# Minibinder mutations at the YesU interface

The target is the uncharacterized protein YesU from Bacillus subtilis.

Target sequence: MYKEGACLYRNPLRSKSDVKDWRMEGGGQISFDDHSLHLSHVQDEAHFVFWCPETFPDGIIVTWDFSPIEQPGLCMLFFAAAGIRGEDLFDPSLRKRTGTYPEYHSGDINALHLSYFRRKYAEERAFRTCNLRKSRGFHLAAMGADPLPSPDDADSPYRMKLIKDKGYVHFSINGLPILEWMDDGSTYGPVLTKGKIGFRQMAPMKAVYRDFAVHQAVRR

Starting binder: MSSSSALANNPENQKRIKELEETLKVLYELFVEAAIKKDMKKGKKLDPIIVPLKAILRKLKGEKDDD

The predicted pose of the binder on its target:
């Protein structure tokens, strides 16, 4: 239904220079090996969000290559993130964020957040789900089954694709549709539009990221 | 200092932890079934039951509550 239009941002994630302006919130640790971004943690329970500094418009397709390396843990993509009154996400008037999840869903920002590779807690990791939530307010918007194997069985990388166009959200892994949602702009407040994109991980997982890109979403 | 270690070491809390873990496993089984079937109404009814129980379990185990 959608195709990629103009390229708004491309980052191969191959070296430190590629992420020199990216912002780490929380205890994430960045390294590069084999020309790929490795995200891990500085200590136990050092969860984080690693933000692309660009502010993106509405009507986008986001792609990245994901390789799970170690579990347990959990991954998220935050998108359309901005202050609740429309502030730029990095506006100094916003409260300082430390990677602690409630700061992102119950604080002074709005964001959509998509979880995948939900393997942090023993009582849930066998159930393999993805969730889409809208914040502020921690509303469950959509859910789907997560097809990703454990790291030892992974045939990495996996091509992650997110479409966000007005109220519409769609997420796929290697072309397989996982979840989709149509925000009506009323039940959970106004449709979120422009904002930033960030990678969240929960320690102690390690993962590898490459080829992050944002294109205009063109409806066919 | 967190009291979470003291909570986790209490034998009565160990029993509560085990019971919550079994309860959450049942709830997650229902949640994933709803996700597979695209049953958003059931998923949205299960979420407000799961989330508070997860929070209690995290506190008893001395872990951060993070979804």
């Amino acid at each position: 239904m959608y195709k990629e239009g103009a390229c708004l941002y491309r980052n191969p994630l191959r070296s430190k220079s590629d992420v020199k302006d990216w912002r780490m919130e929380g205890g994430g640790q960045i390294s590069f090996d084999d020309h790929s971004l490795h995200l891990s943690h500085v200590q136990d329970e050092a969860h984080f969000v690693f933000w692309c500094p660009e502010t993106f418009p509405d009507g986008i397709i986001v792609t990245w290559d994901f390789s799970p390396i170690e579990q347990p843990g959990l991954c998220m993509l935050f998108f359309a993130a901005a202050g609740i009154r429309g502030e730029d996400l990095f506006d100094p008037s916003l409260r300082k964020r430390t990677g602690t999840y409630p700061e992102y869903h119950s604080g002074d920002i709005n964001a959509l957040h998509l979880s995948y590779f939900r393997r942090k807690y023993a009582e849930e990791r066998a159930f393999r789900t993805c969730n889409l939530r809208k914040s502020r307010g921690f509303h469950l918007a959509a859910m789907g089954a997560d097809p990703l194997p454990s790291p030892d069985d992974a045939d990495s990388p996996y091509r992650m694709k997110l479409i966000k166009d007005k109220g519409y959200v769609h997420f796929s892994i290697n072309g397989l549709p996982i979840l989709e949602w149509m925000d009506d702009g009323s039940t959970y407040g106004p449709v979120l539009t422009k904002g930033k994109i960030g990678f969240r991980q929960m320690a102690p997982m390690k993962a590898v990221y490459r080829d992050f890109a944002v294109h205009q979403a063109v409806r066919r | 200092m967190s009291s979470s270690s003291a909570l986790a070491n209490n034998p009565e809390n160990q029993k509560r932890i085990k019971e919550l873990e079994e309860t959450l496993k049942v709830l997650y089984e229902l949640f994933v079934e709803a996700a597979i079937k695209k049953d958003m109404k059931k998923g949205k009814k299960l979420d407000p039951i799961i989330v508070p129980l997860k929070a209690i379990l995290r506190k008893l185990k001395g872990e951060k509550d993070d979804d």

All structures and outcomes here are computed, so every effect on binding is a prediction, not a measurement.

## The helices and the target's Tyr121 to Phe127 stretch

The first mutant changes binder glutamate 29 to tryptophan, aspartate 39 to arginine and valine 51 to phenylalanine. Originally, Glu29 in helix 2 lies against target Phe127, loop residue Asp39 grazes target Met143, and Val51 in helix 3 meets target Phe138. The combination is predicted to be severely damaging. No reliable pose emerges; the bulkier side chains may crowd the interface, but none can be blamed individually.

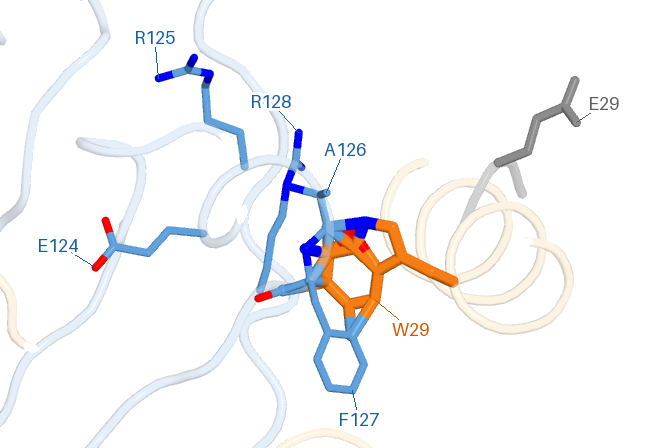
Glutamate 29 to tryptophan near target Phe127 and Arg128, with the old binder overlaid on the new pose (old side chain gray, new orange, target blue). These views use one predicted model apiece and draw its polar contacts as dashes; the text follows the consensus of the predictions, so the two can differ.

Binder arginine 58 to lysine alters a helix 3 residue that rests on target Tyr121 and forms a salt bridge with target Glu123. By the score, this mutant is far inferior to its parent, the starting design. It cannot be placed confidently on the target. Lysine keeps the positive charge, so charge alone appears insufficient here.

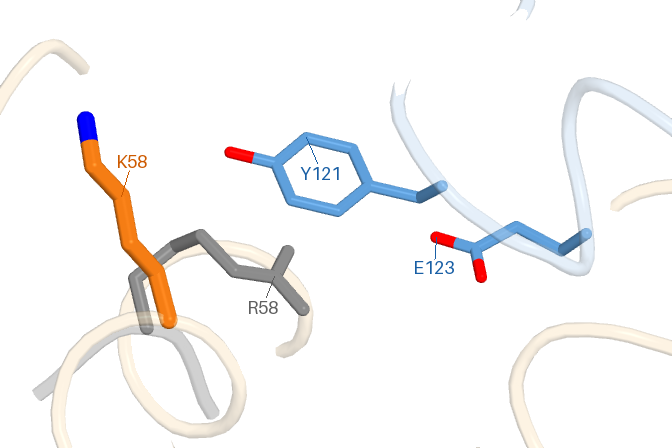
Arginine 58 to lysine beside target Tyr121 and Glu123.

The next mutant combines binder lysine 25 to isoleucine, tyrosine 28 to glycine and aspartate 67 to glycine. Lys25 touches target Glu123, while Tyr28 lies against target Glu123, Glu124 and Phe127, hydrogen bonding to Glu124. Asp67, ending the tail, meets target Tyr101 and pairs with Arg118, but sits near the like-charged Glu124. Together the mutations are predicted to be advantageous, and this becomes the parent.

Ile25 now leans on target Phe127, which Gly28 hardly reaches, and the Gly67 backbone hydrogen bonds to target Arg200. The tail also gains contacts with target Tyr121 and Met202. Nonpolar packing and reduced repulsion may both help, though their effects cannot be separated.

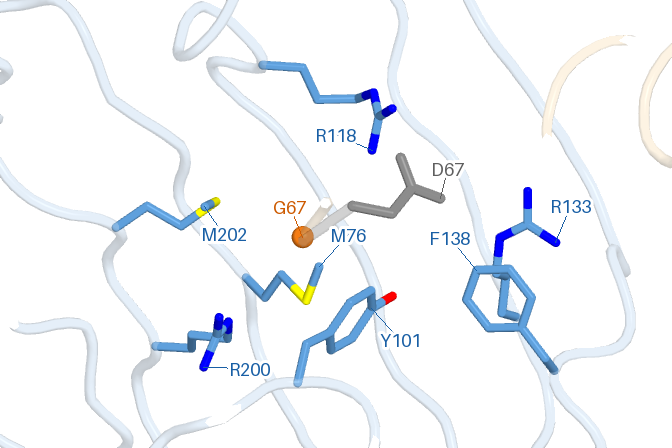
Aspartate 67 to glycine among target Tyr101, Arg118 and Arg200.

Binder methionine 40 to tryptophan comes with arginine 58 to valine and aspartate 66 to valine. Met40 covers target Ala142 and Met143, Arg58 holds target Tyr121 and Glu123, and Asp66 skims target Tyr101, Tyr121 and Glu124. The set is predicted to be tolerated, without gain, and the parent stays. Trp40 keeps target Met143 and Val58 keeps target Tyr121, while binder Lys54 takes up a salt bridge to target Glu123. That substitute bridge may explain why Arg58 is dispensable in this setting.

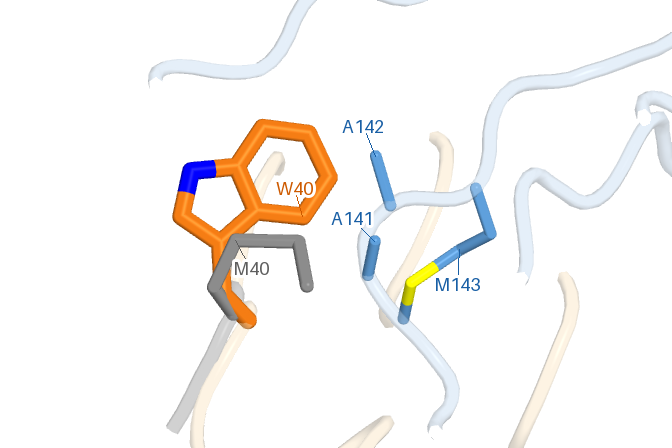
Methionine 40 to tryptophan beside target Ala141, Ala142 and Met143.

Binder lysine 44 to glutamine replaces a helix 3 residue in faint contact with target Leu140, Ala141 and Tyr188. The mutant is level with the parent by the score and is not kept. Gln44 hydrogen bonds to target Tyr188 and the Leu140 backbone, but binder Ile25 and Glu29 leave target Phe127, possibly cancelling the benefit.

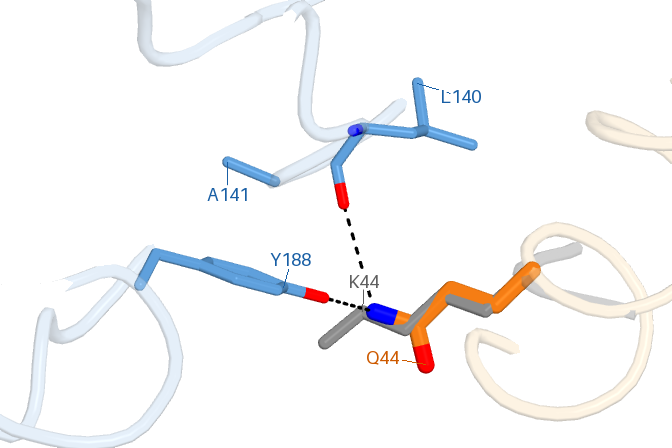
Lysine 44 to glutamine with target Leu140, Ala141 and Tyr188.

In helix 2, binder leucine 24 to lysine changes a side chain that only brushes target Glu123. This mutation is predicted to be damaging. Lys24 forms a salt bridge with that glutamate, but binder Arg58 loses its own bridge and its contact with target Tyr121, and binder Glu21 ends up near the same acid. The new pair seems to displace existing interactions.

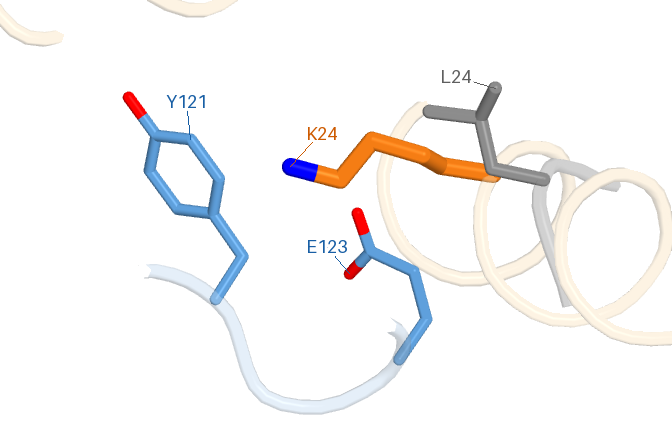
Leucine 24 to lysine near target Tyr121 and Glu123.

Another mutant changes binder alanine 34 to tyrosine, lysine 54 to asparagine and arginine 58 to histidine. Ala34 grazes target Met143, Lys54 pairs with target Glu124 near Arg118, and Arg58 engages target Tyr121 and Glu123. The result is far inferior by the score, with no dependable pose. Removing both cations facing the acidic patch is a plausible cause, although the large tyrosine may contribute.

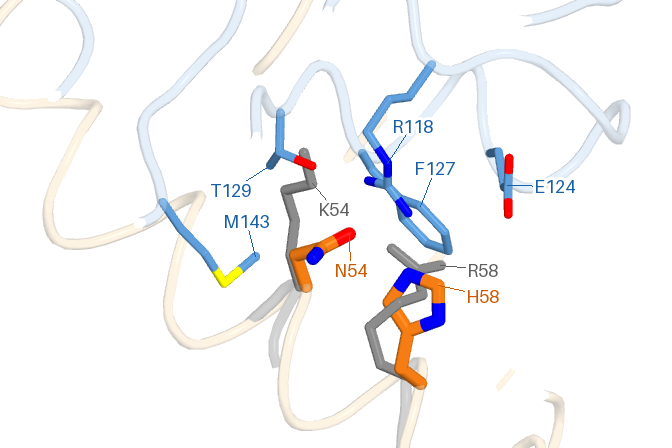
Lysine 54 to asparagine and arginine 58 to histidine, with target Arg118, Glu124 and Phe127 and the old binder overlaid on the new pose.

## The tail tip and the surface around target Arg128

Binder glycine 67 to tryptophan puts a large ring on the terminal residue, whose backbone bonds to target Arg200. The mutant is superior by the score and becomes the parent. Trp67 lies against target His105 and hydrogen bonds to it through its own backbone. Elsewhere, binder Ile25 gains target Ala122, and binder Lys54 replaces Arg58 in pairing with target Glu123. The benefit could come from the ring or from these wider adjustments.

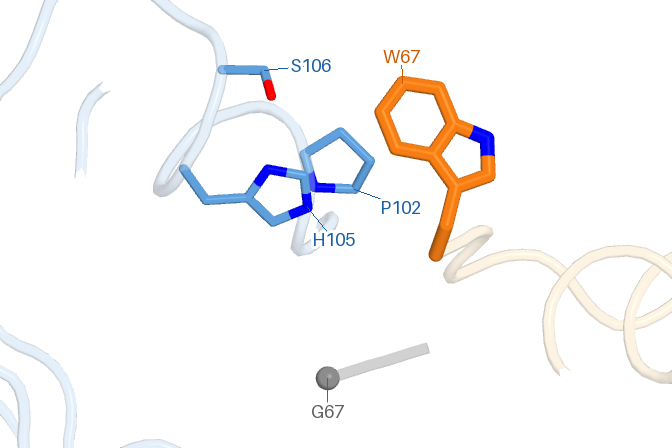
Glycine 67 to tryptophan near target Pro102 and His105, with the old binder overlaid on the new pose.

Binder valine 32 to histidine changes a helix 2 residue seated on target Phe127 and Thr129. It is predicted to be advantageous and is carried forward. His32 retains that seat, reaches target Arg128 and hydrogen bonds to its backbone; binder Met40 also gains target Leu140. Histidine probably suits this spot because its ring can pack while offering a polar nitrogen to the target's main chain.

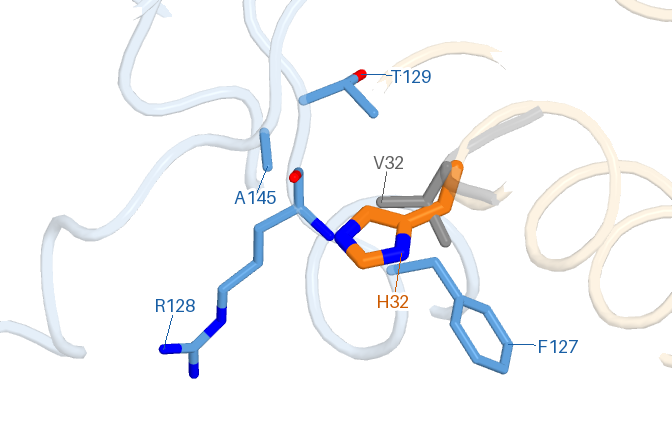
Valine 32 to histidine against target Phe127, Arg128 and Thr129.

## Helix 3 and the binder's periphery

Binder isoleucine 25 to lysine is combined with lysine 54 to arginine and glutamate 63 to arginine. Ile25 touches target Ala122 and Glu123, Lys54 rests on target Tyr121 and bridges Glu123 and Glu124, and Glu63 skims target Glu45 and Tyr121. By the score, the mutant is inferior. Lys25 makes little contact, Arg54 keeps target Glu124, and Arg63 takes over target Tyr121 and Glu123. Binder Glu29 slips off target Phe127 and His32 off target Thr129, so looser helix 2 packing may be responsible.

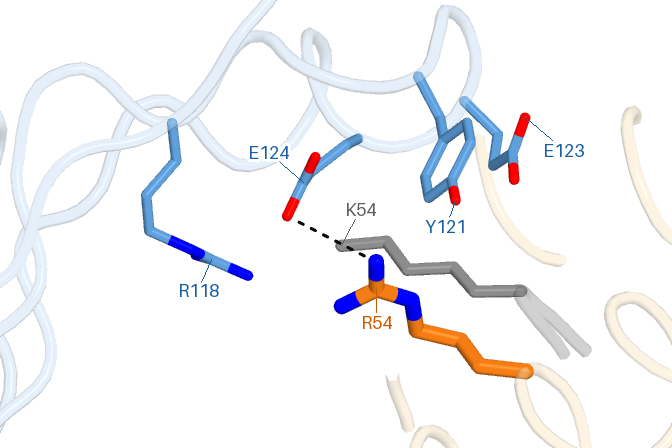
Lysine 54 to arginine among target Arg118, Tyr121, Glu123 and Glu124.

The following mutant carries binder alanine 35 to serine, lysine 54 to asparagine and lysine 64 to tyrosine. Ala35 fits against target Met143 and Gly144, Lys54 bridges target Glu123 and Glu124, and Lys64 contacts target Glu45. These mutations are predicted to be tolerated, but are not adopted. The binder takes a different pose, with Ser35 on target Pro147 and Leu176 and Asn54 along target Phe127 to Thr129. The tie therefore says little about these residues in the parent's pose.

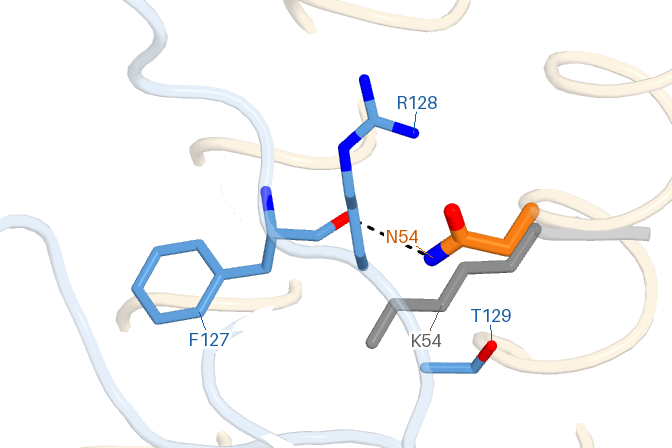
Lysine 54 to asparagine by target Phe127, Arg128 and Thr129, with the old binder overlaid on the new pose.

Binder asparagine 9 to lysine affects a helix 1 position with no consistent target contact. The score is essentially unchanged, and the parent stays. Lys9 also finds no steady partner, which probably explains the neutral result.

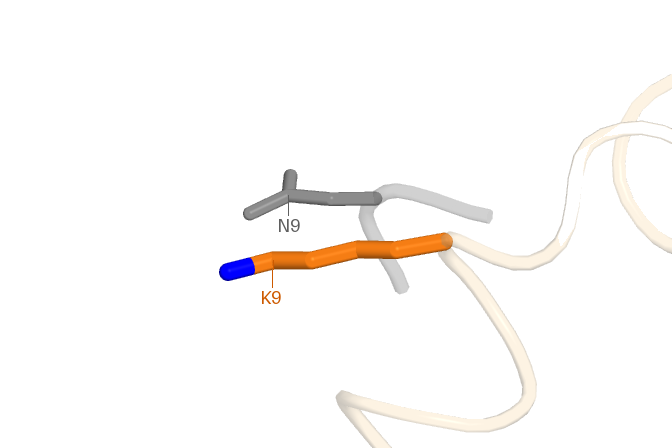
Asparagine 9 to lysine, with no target residue near enough to draw.

## Helix 2 along target Phe127 to Asn131

Binder glutamate 29 to isoleucine puts a nonpolar, branched residue where the acid rests on target Phe127. The mutation is predicted to be strongly damaging. Ile29 still meets the ring, so the local contact does not explain the drop. Binder Leu24 and Ile25 lose target Glu123, suggesting a less favorable seating of the helix.

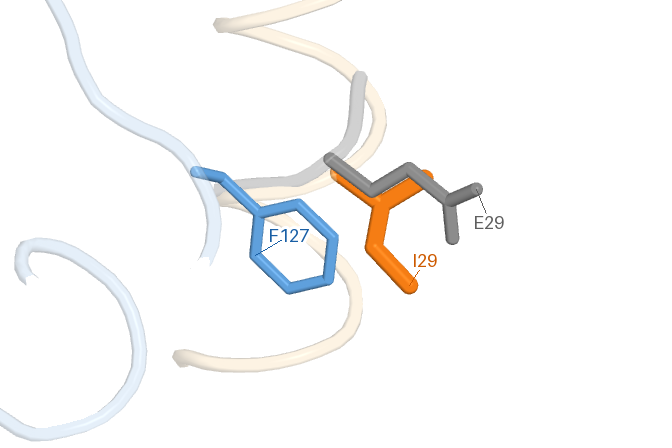
Glutamate 29 to isoleucine beside target Phe127.

Binder histidine 32 to isoleucine replaces the ring that spans target Phe127 to Thr129 and bonds to the Arg128 backbone. The parent is superior by the score. Ile32 touches target Phe127, Thr129 and Ala145 but loses Arg128, suggesting that nonpolar packing cannot replace the hydrogen bond.

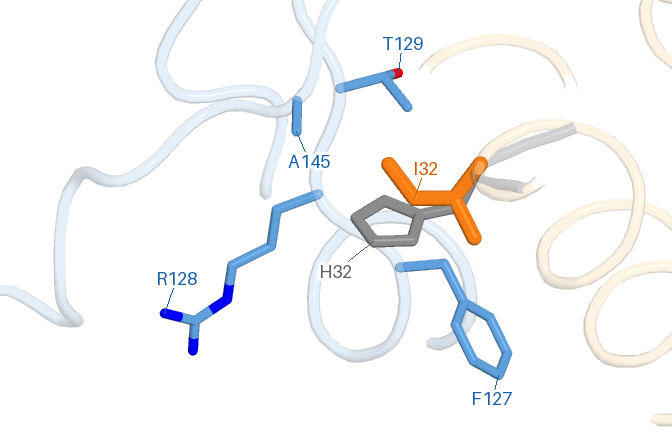
Histidine 32 to isoleucine with target Phe127, Arg128, Thr129 and Ala145.

Binder histidine 32 to valine accompanies lysine 64 to aspartate and tryptophan 67 to aspartate. In this parent, His32 bonds to target Arg128, Lys64 contacts target Glu45, and Trp67 only grazes target Pro102. The combination is predicted to be damaging. Asp67 pairs with target Arg133 and hydrogen bonds to target Ser115 and Asn131, but Val32 loses the backbone bond and Asp64 sits near the like-charged target Glu45. Those costs, or stripping water from the new carboxylates, may outweigh the added contacts.

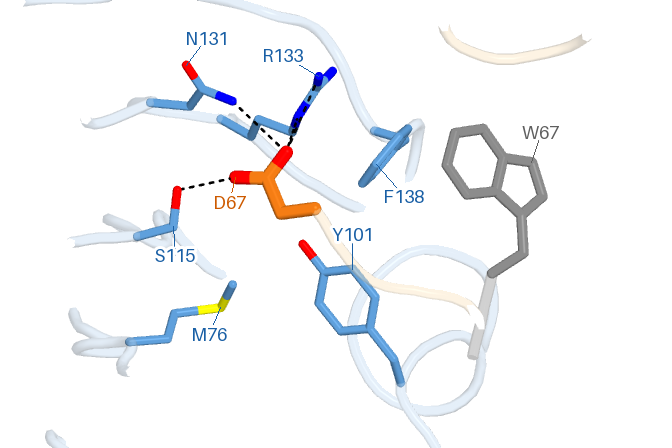
Tryptophan 67 to aspartate among target Ser115, Asn131 and Arg133, with the old binder overlaid on the new pose.

Binder phenylalanine 31 to tyrosine adds a hydroxyl to a ring lying across target Thr129, Asn131, Leu140 and Met143. It is predicted to be tolerated, with no advantage, and is not kept. Tyr31 hydrogen bonds to target Asn131 but leaves Leu140, and binder His32 loses target Thr129, apparently an even trade.

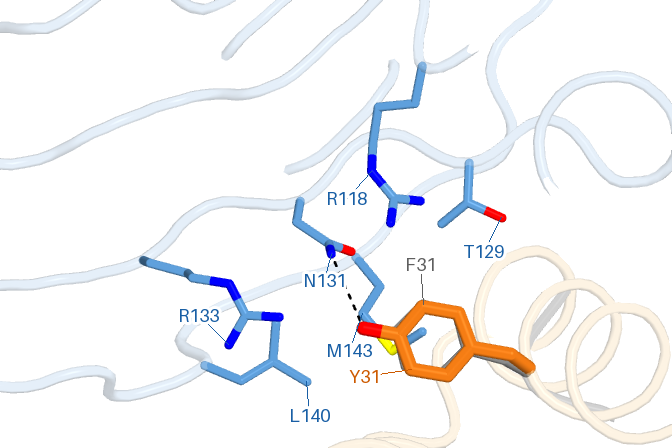
Phenylalanine 31 to tyrosine with target Thr129, Asn131, Leu140 and Met143.

## The whole interface

The best design is far superior to the start by the score. It carries lysine 25 to isoleucine, tyrosine 28 to glycine, valine 32 to histidine and, by way of glycine, aspartate 67 to tryptophan.

Final binder: MSSSSALANNPENQKRIKELEETLIVLGELFHEAAIKKDMKKGKKLDPIIVPLKAILRKLKGEKDDW

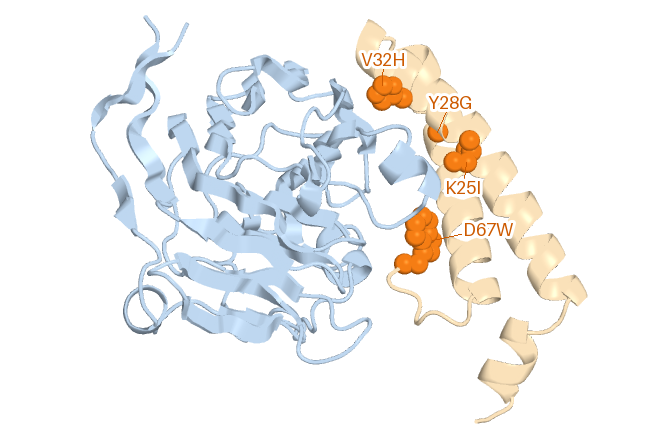
The final complex, with the target pale blue, the binder pale orange and side chains that differ from the start as orange spheres.

On binder helix 2, the predictions favor histidine over valine or isoleucine at 32, where it bonds to the target's Arg128 backbone. They favor keeping Glu29 against target Phe127 and accept either phenylalanine or tyrosine at 31. Ile25 and Gly28 are supported only as part of a combined change.

On binder helix 3, the favored models keep a cation, supplied by Lys54 or Arg58, facing target Glu123 and Glu124. They also retain nonpolar Met40 and Val51 against the target's Phe138 to Met143 stretch, and the untested Asp47 paired with target Arg133. At binder position 67, tryptophan is preferred to glycine, although its contacts vary between models.

The predictions argue against lysine at binder positions 24 or 58, isoleucine at 29 and, less certainly, removing the charges at 54 and 58 together. Overall, they favor new polar contacts that leave the existing helix packing intact.